The binder covered a largely basic face of the signal recognition particle 9 kDa protein from Heterotrichida: strands lined with lysines, an arginine, threonines and a leucine, bordered by a loop presenting a histidine and an arginine.

Target sequence: MVKFRDWDEFSIKGWELATNNPESTRWLLKWNSHRGEFKVKVTSAKQTYTYSLSNFEAEFNKVKQFSLTMTRLLSHSEESKKTKKKQRSRQ

Starting antibody Fv: VH: QVQLVQSGAEVKKPGSSVKVSCKASGYIFDKVAFNWVRQAPGQGLEWMGEIYWKNLNPYYNEKFKAKATITADKSTSTAYMELSSLRSEDTAVYYCARTDDYDDDILAYWGQGTTVTVSS VL: DIQMTQSPSSLSASVGDRVTITCRASQDIFDELNWYQQKPGKAPKLLIYYASILQSGVPSRFSGSGSGTDFTFTISSLQPEDIATYFCQQDFSDLLTFGGGTKVEIK

Predicted complex (target, then binder):
Amino acid sequence: MVKFRDWDEFSIKGWELATNNPESTRWLLKWNSHRGEFKVKVTSAKQTYTYSLSNFEAEFNKVKQFSLTMTRLLSHSEESKKTKKKQRSRQ
Amino acid sequence: QVQLVQSGAEVKKPGSSVKVSCKASGYIFDKVAFNWVRQAPGQGLEWMGEIYWKNLNPYYNEKFKAKATITADKSTSTAYMELSSLRSEDTAVYYCARTDDYDDDILAYWGQGTTVTVSS
Amino acid sequence: DIQMTQSPSSLSASVGDRVTITCRASQDIFDELNWYQQKPGKAPKLLIYYASILQSGVPSRFSGSGSGTDFTFTISSLQPEDIATYFCQQDFSDLLTFGGGTKVEIK
């Protein structure tokens, strides 16, 4: 597991996992209320990347954009499979 | 090198209280948590709660919330757990465990344990 | 609460044997499962974290695998110093829970 201190490095690595392994990549936002902290985790193929938010309110927008980008990357892979299946026999 | 040294064994009467200490060596990053884990004789491990070093906020397993009070003193690098209204079933070994510097979820460092015996 | 069901509760094996212990979570915990060794009279020692990553200084005969709900801990060649109780533990939830333990003995 790799814990990032820089958001841009974390997000690039997370997008790389989703792009290269869309079927096995999962991600989550984990709330720890008693510590006042959020963590974003991306996992695929025995790789796990983590980023801890130091201030949720200040960092909310970048997490929101990350969520939208990850949704597109994982959904785009599903659309690519559907398009290939429509165009030719799947074997 | 992180070392956790706990206070010595205690023999207590029912109805009394006990305060167990856990002193850490070395630098302590704010984003670590000190955890308390109980092991009754011949039994498995039960997580009792934690204290987060950054804000000193304790968080409890609901099972132990009425029994245990977890505190810490940053100036002495020491975490504490006080057990109240002791009963014979509170007889156990109590461990402190600290999370890793980079992985604040991973219990990487353990104290030697403190045996608390409650005898009638 | 996330329940961790560990099996077997005990086992006996010969030096050099392959030993396998399983742990099942009551819900998906991704890869957030750790393995500990506890020798008699000693504190638990972290062996494996994130299901499969060996802690520094842990011999390579120890390994872990799995994700989701089903996890496996393996000792490839049992040694006399491996007599211990082994525990799985999840940290996916902020309420940490342990498996019941597996006592490993040598025949």
């Amino acid at each position: 597991m790799v814990k990032f201190r820089d958001w841009d490095e974390f997000s690039i690595k997370g997008w790389e996992l989703a792009t290269n392994n869309p079927e096995s990549t999962r991600w989550l936002l984990k709330w720890n209320s008693h510590r006042g902290e959020f963590k974003v985790k991306v996992t695929s193929a025995k790789q796990t990347y983590t980023y801890s938010l130091s201030n949720f309110e200040a960092e909310f927008n970048k997490v929101k954009q990350f969520s939208l980008t990850m949704t597109r990357l994982l959904s785009h892979s599903e659309e690519s499979k559907k398009t290939k299946k429509k165009q030719r026999s799947r074997q | 090198q992180v070392q956790l040294v706990q206070s010595g064994a205690e023999v207590k009467k029912p109805g009394s209280s006990v305060k167990v200490s856990c002193k850490a060596s070395g630098y302590i990053f704010d984003k670590v948590a000190f955890n308390w884990v109980r092991q009754a004789p011949g039994q498995g491990l039960e997580w009792m709660g934690e204290i987060y070093w950054k804000n000193l906020n304790p968080y409890y397993n609901e099972k132990f919330k009425a029994k245990a009070t977890i505190t810490a003193d940053k100036s002495t690098s020491t975490a504490y757990m006080e057990l109240s209204s002791l009963r014979s079933e509170d007889t156990a070994v109590y461990y402190c465990a600290r999370t890793d510097d980079y992985d604040d979820d991973i219990l990487a460092y353990w104290g030697q344990g403190t045996t608390v015996t409650v005898s009638s | 609460d996330i329940q961790m069901t560990q099996s077997p509760s005990s086992l006996s094996a010969s030096v050099g044997d392959r030993v396998t212990i399983t742990c099942r979570a009551s819900q998906d915990i991704f890869d957030e499962l750790n393995w500990y060794q506890q020798k008699p009279g000693k504190a638990p020692k972290l062996l494996i974290y994130y299901a499969s990553i060996l802690q520094s200084g842990v011999p390579s005969r120890f390994s872990g695998s799995g994700s989701g709900t089903d996890f496996t801990f393996t000792i490839s060649s049992l040694q006399p110093e491996d007599i211990a109780t082994y525990f799985c533990q999840q940290d996916f939830s902020d309420l940490l829970t342990f498996g019941g333990g597996t006592k490993v003995e040598i025949k």

Every structure and outcome here came from computation, and none from measurement. Residues are numbered sequentially along each chain, with the binder's marked heavy or light.

At the start, the heavy chain held target H34 and R35 in the loop and nearby E37, while the light chain lay across the strands. Acidic side chains from both met target K30, K39 and K41.

## Variant 1

The substitutions were Y to P at heavy position 52 and D to L at light position 31. The CDR-H2 tyrosine had rested against target R35 and E37, hydrogen bonding to the latter; the CDR-L1 aspartate had hydrogen bonded to target T48. The variant was predicted to bind more weakly than the start. Proline only grazed target R35, while leucine settled against target R26. Losing the tyrosine's ring and hydroxyl was a plausible cause, though light D28 also lost its salt bridge to target R26.

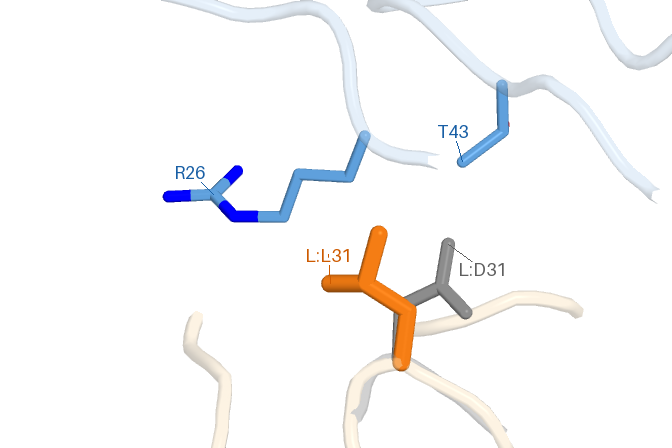
D to L at light position 31 beside target R26 and T43, with the old side chain gray, the new one orange and target residues blue. Throughout, dashed lines are the polar contacts of just the one model drawn; the discussion ignores those that don't recur across predictions.

## Variant 2

Next came P to A at heavy position 58 and S to T at light position 93, neither in steady contact with the target. Predicted binding was about unchanged. The new residues made no lasting contacts either, and both seemed tolerated, although the pose shifted and heavy D104 lost its salt bridge to target R35.

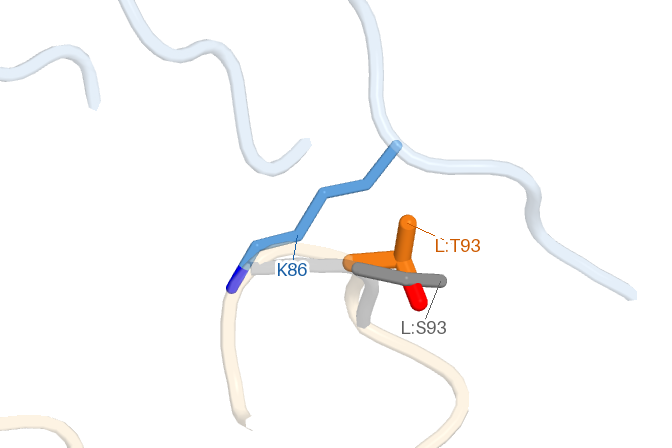
S to T at light position 93, with target K86.

## Variant 3

F to I at heavy position 29, away from the contacts, accompanied D to Q at heavy position 104. That CDR-H3 aspartate had formed salt bridges with target R35 and K39 but sat near the like-charged target E37. The variant came out level in the prediction. Glutamine kept only a backbone hydrogen bond to target R35, so relief from repulsion may have offset the lost bridges.

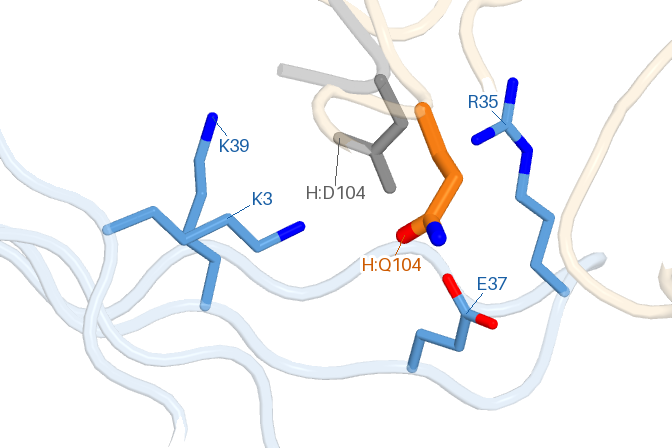
D to Q at heavy position 104, with target K3, R35, E37 and K39.

## Variant 4

K to N at heavy position 54 replaced a lysine that brushed target E37, and D to S at light position 31 replaced the hydrogen-bond partner of target T48. Expected binding stayed much the same. Asparagine made no steady contact and serine only skimmed target T43, suggesting that neither original contact was essential.

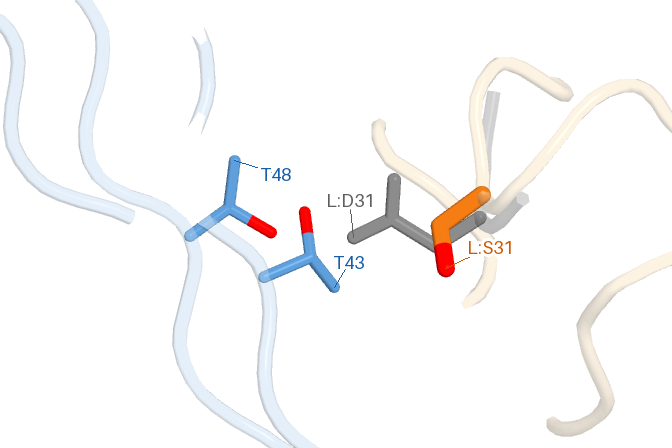
D to S at light position 31, with target T43 and T48.

## Variant 5

This variant combined A to Y at heavy position 33 with E to L at heavy position 50. The alanine had scarcely reached target R35, whereas the glutamate formed a salt bridge with it and a hydrogen bond with target H34. The pair came out behind in the prediction. Tyrosine hydrogen bonded to the backbone of both target residues and leucine touched target H34, but the pose moved and heavy Y52 lost its contacts. The gains apparently could not repay that loss and the missing charge pair.

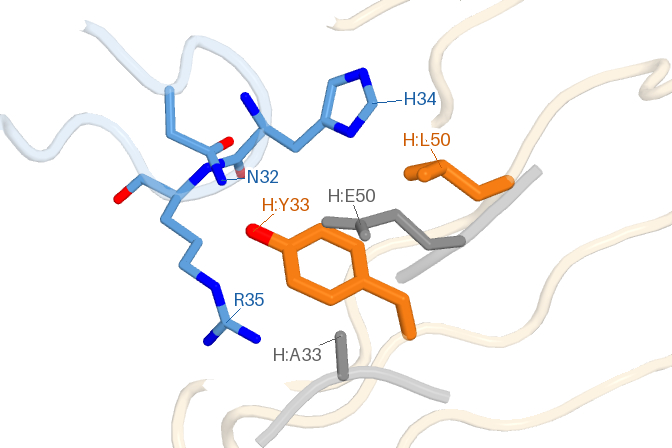
E to L at heavy position 50 and A to Y at heavy position 33, with target N32, H34 and R35.

## Variant 6

Y to I at heavy position 52 changed the residue lying against target R35 and E37, while D to E at light position 28 lengthened the salt-bridge partner of target R26. The variant was predicted to bind far worse. It could not be placed reliably on the target, leaving no contacts to interpret. Since glutamate preserved the charge, the missing tyrosine was the likelier cause.

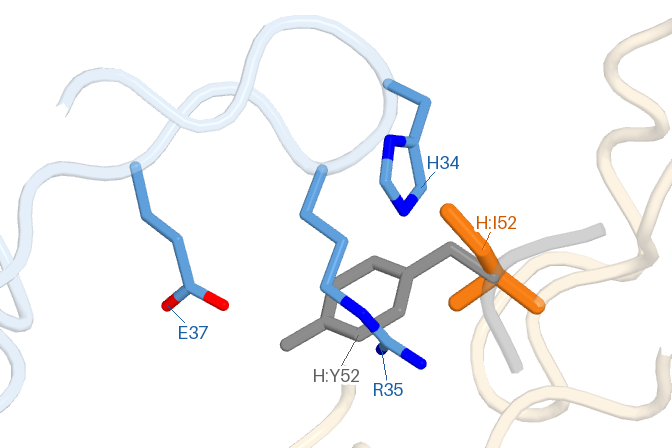
Y to I at heavy position 52, with target H34, R35 and E37.

## Variant 7

Two CDR-L2 residues resting on target M1 changed: Y to F at light position 50 and I to L at light position 53. The prediction hardly moved. Neither replacement held a steady contact, but heavy K31 and K54 gained salt bridges to target E37, perhaps compensating.

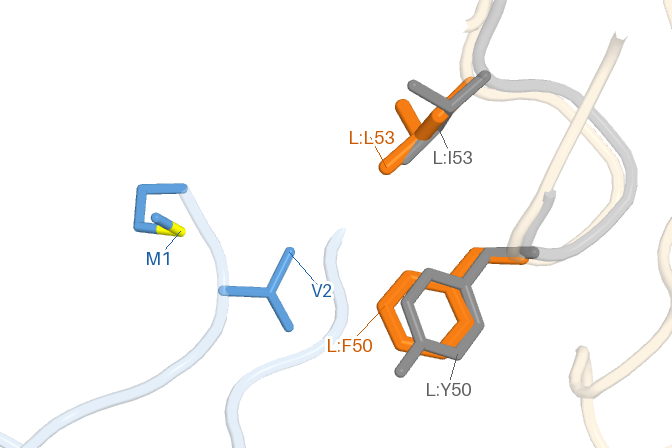
Y to F at light position 50 and I to L at light position 53, with target M1 and V2.

## Variant 8

A to T at heavy position 33, on the fringe of target R35, came with F to H at light position 30, where phenylalanine had covered target R26, L28 and T43. This was expected to be a far weaker binder, and no dependable pose emerged. A polar ring may have suited the leucine patch poorly, or threonine may have crowded the loop; the two effects could not be separated.

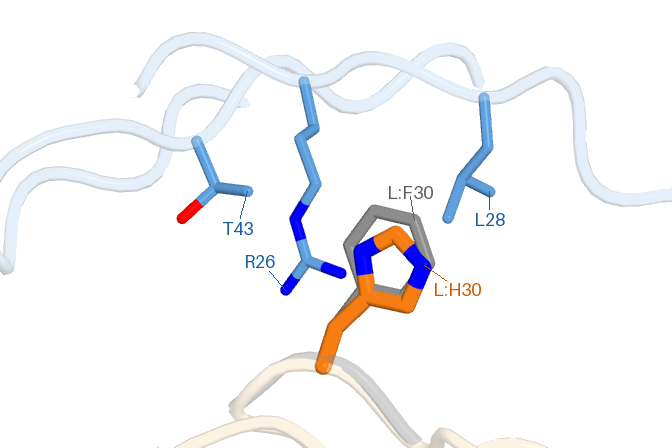
F to H at light position 30, overlaid on the earlier pose with target R26, L28 and T43.

## Variant 9

Y to Q at heavy position 52 and Y to M at heavy position 59 replaced two rings, the first against target R35 and E37, the second against target H34. The variant fell far behind in the prediction, with no trustworthy pose. All three replacements of heavy Y52 had now accompanied setbacks, suggesting that it mattered, although none was tested alone.

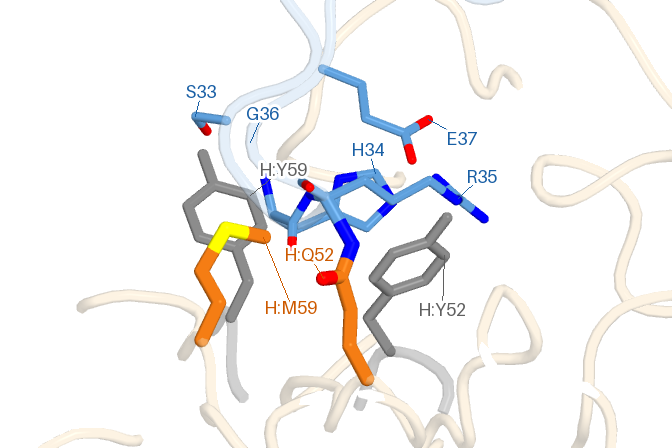
Y to Q at heavy position 52 and Y to M at heavy position 59, with target S33 through E37.

## Variant 10

Y to K at heavy position 102 was paired with S to T at light position 93. The tyrosine's backbone had hydrogen bonded to target K3, and the serine had no steady partner. Predicted binding was similar, leaving the start as the running best. Lysine only grazed target K3, and heavy D104 lost its bridge to target R35. The tyrosine ring seemed dispensable.

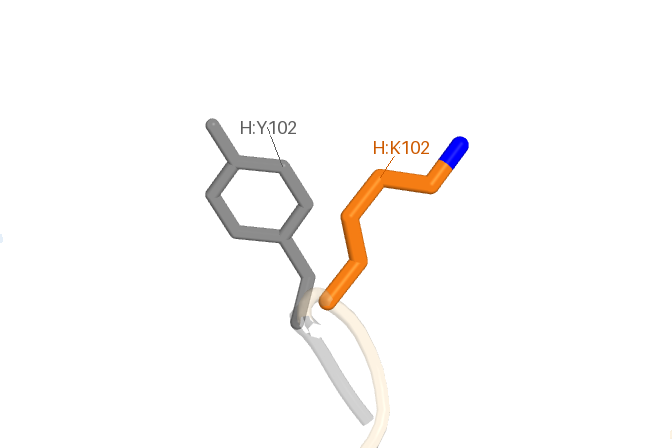
Y to K at heavy position 102, with no target residue near enough to draw.

## Variant 11

The substitutions were F to V at light position 30, over target R26, L28 and T43, and D to N at light position 91, whose backbone hydrogen bonded to target K30. The variant was predicted to bind more tightly and became the running best. Valine still touched target R26 and L28, and asparagine kept the backbone bond. These contacts did not explain the gain, though valine, unlike the earlier histidine, kept the position nonpolar.

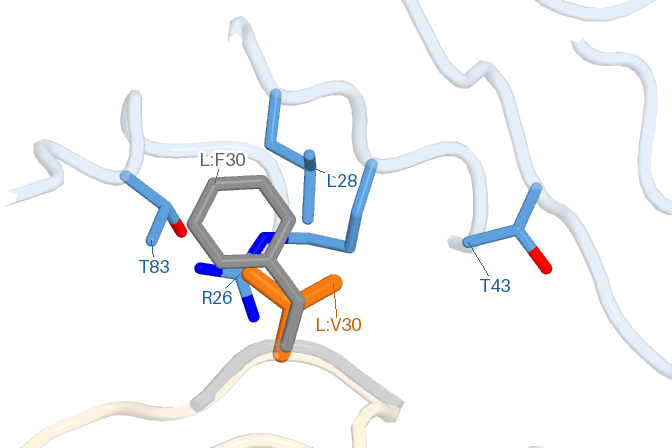
F to V at light position 30, with target R26, L28, T43 and T83.

## Variant 12

E to P at heavy position 50 and D to W at heavy position 105 replaced two acids paired with target R35. The glutamate had also hydrogen bonded to target H34, and the aspartate had bridged to target K30. The variant was expected to be a weaker binder than the running best. Proline lay against target H34 and tryptophan against target N32 and H34, while heavy Y52 let go of target E37. As with leucine at heavy position 50, nonpolar contact seemed a poor exchange for salt bridges.

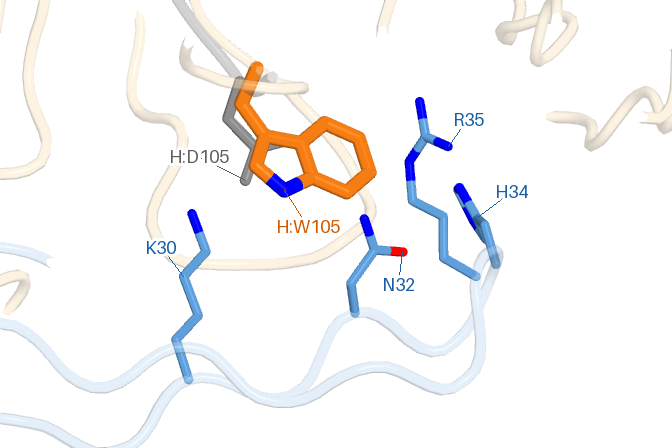
D to W at heavy position 105, with target K30, N32, H34 and R35.

## Variant 13

N to K at heavy position 55 joined I to H at light position 53. The asparagine had only brushed target H34 and R35, and the isoleucine had rested on target M1. This pair came out ahead in the prediction and was carried forward. Lysine lay along target R35 and hydrogen bonded to its backbone, while heavy N57 gained a bond to the backbone of target H34. Histidine touched target M1 and K46 and hydrogen bonded to target T48. Either substitution could have helped, since each combined close contact with a new polar bond.

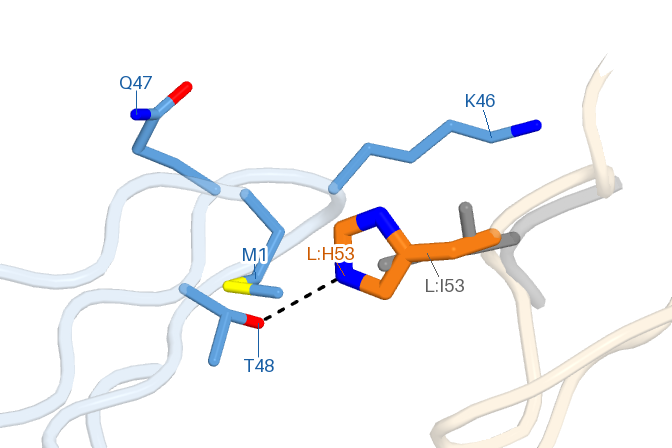
I to H at light position 53, with target M1, K46, Q47 and T48.

## Variant 14

Y to F at heavy position 59, against target H34, came with H to G at light position 53, against target M1, K46 and T48. The variant was predicted to bind worse and was set aside. Phenylalanine preserved its contact whereas glycine held none, pointing to the missing histidine as the likelier cause.

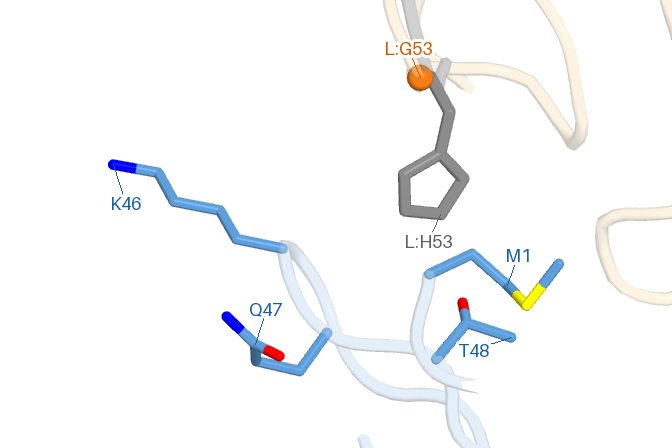
H to G at light position 53, with target M1, K46, Q47 and T48.

## Variant 15

Y to D at heavy position 102 was combined with D to E at light position 94. The tyrosine now only skimmed target K3 and R5, while the CDR-L3 aspartate hydrogen bonded to target N32 and H34. Predicted to bind better, this variant became the running best. Glutamate lay against target N32, S33 and H34, hydrogen bonding to both backbone and side chain of the latter two. Heavy D102 scarcely reached target K3, and heavy D105 lost its bridge to target R35. Glutamate's longer reach may have helped, as may the added negative charge near a basic surface.

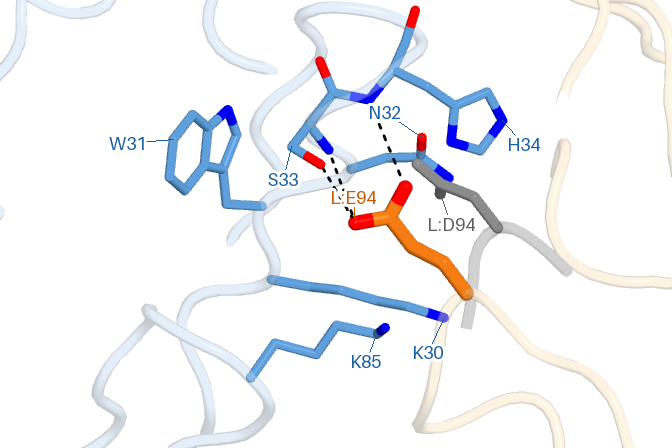
D to E at light position 94, with target K30 through H34 and K85.

## What the target favored

Variant 15 was the best overall, far ahead of the start in the prediction. It carried heavy K55 and D102 and light V30, H53, N91 and E94.

Final sequence: VH: QVQLVQSGAEVKKPGSSVKVSCKASGYIFDKVAFNWVRQAPGQGLEWMGEIYWKKLNPYYNEKFKAKATITADKSTSTAYMELSSLRSEDTAVYYCARTDDDDDDILAYWGQGTTVTVSS VL: DIQMTQSPSSLSASVGDRVTITCRASQDIVDELNWYQQKPGKAPKLLIYYASHLQSGVPSRFSGSGSGTDFTFTISSLQPEDIATYFCQQNFSELLTFGGGTKVEIK

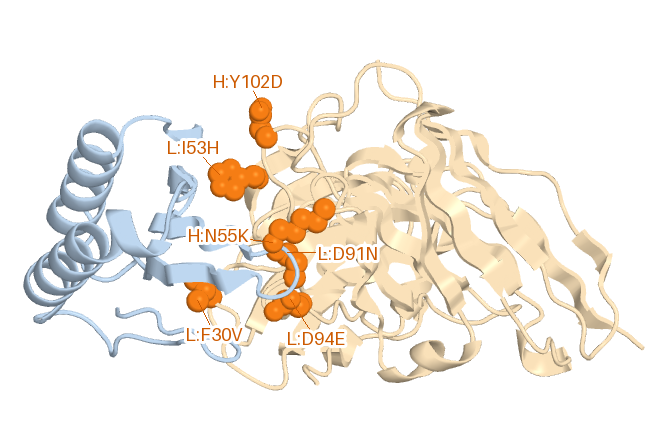
The final complex, with the target pale blue, the binder pale orange and side chains differing from the start as orange spheres.

The predictions favored acids facing the target's positive charges: heavy E50 and D104 at target R35, heavy D103 to D105 around target K39 and K30, and light D28, D31 and E32 across target R26, K30 and K41. Some were individually expendable, but variants trading heavy E50 or D105 for nonpolar residues fell behind.

Around target S33 to E37, the favored arrangement had tyrosine at heavy position 52, an aromatic ring at heavy 59, and long polar side chains at heavy 55 and light 94 reaching the loop's backbone. On the strands, it had a nonpolar residue at light position 30 over target L28 and a hydrogen-bonding histidine at light 53 beside target T48.

The predictions argued against replacing heavy Y52, stripping light position 53 to glycine, placing histidine at light 30 or enlarging heavy A33, though each of these lessons was inferred from paired substitutions.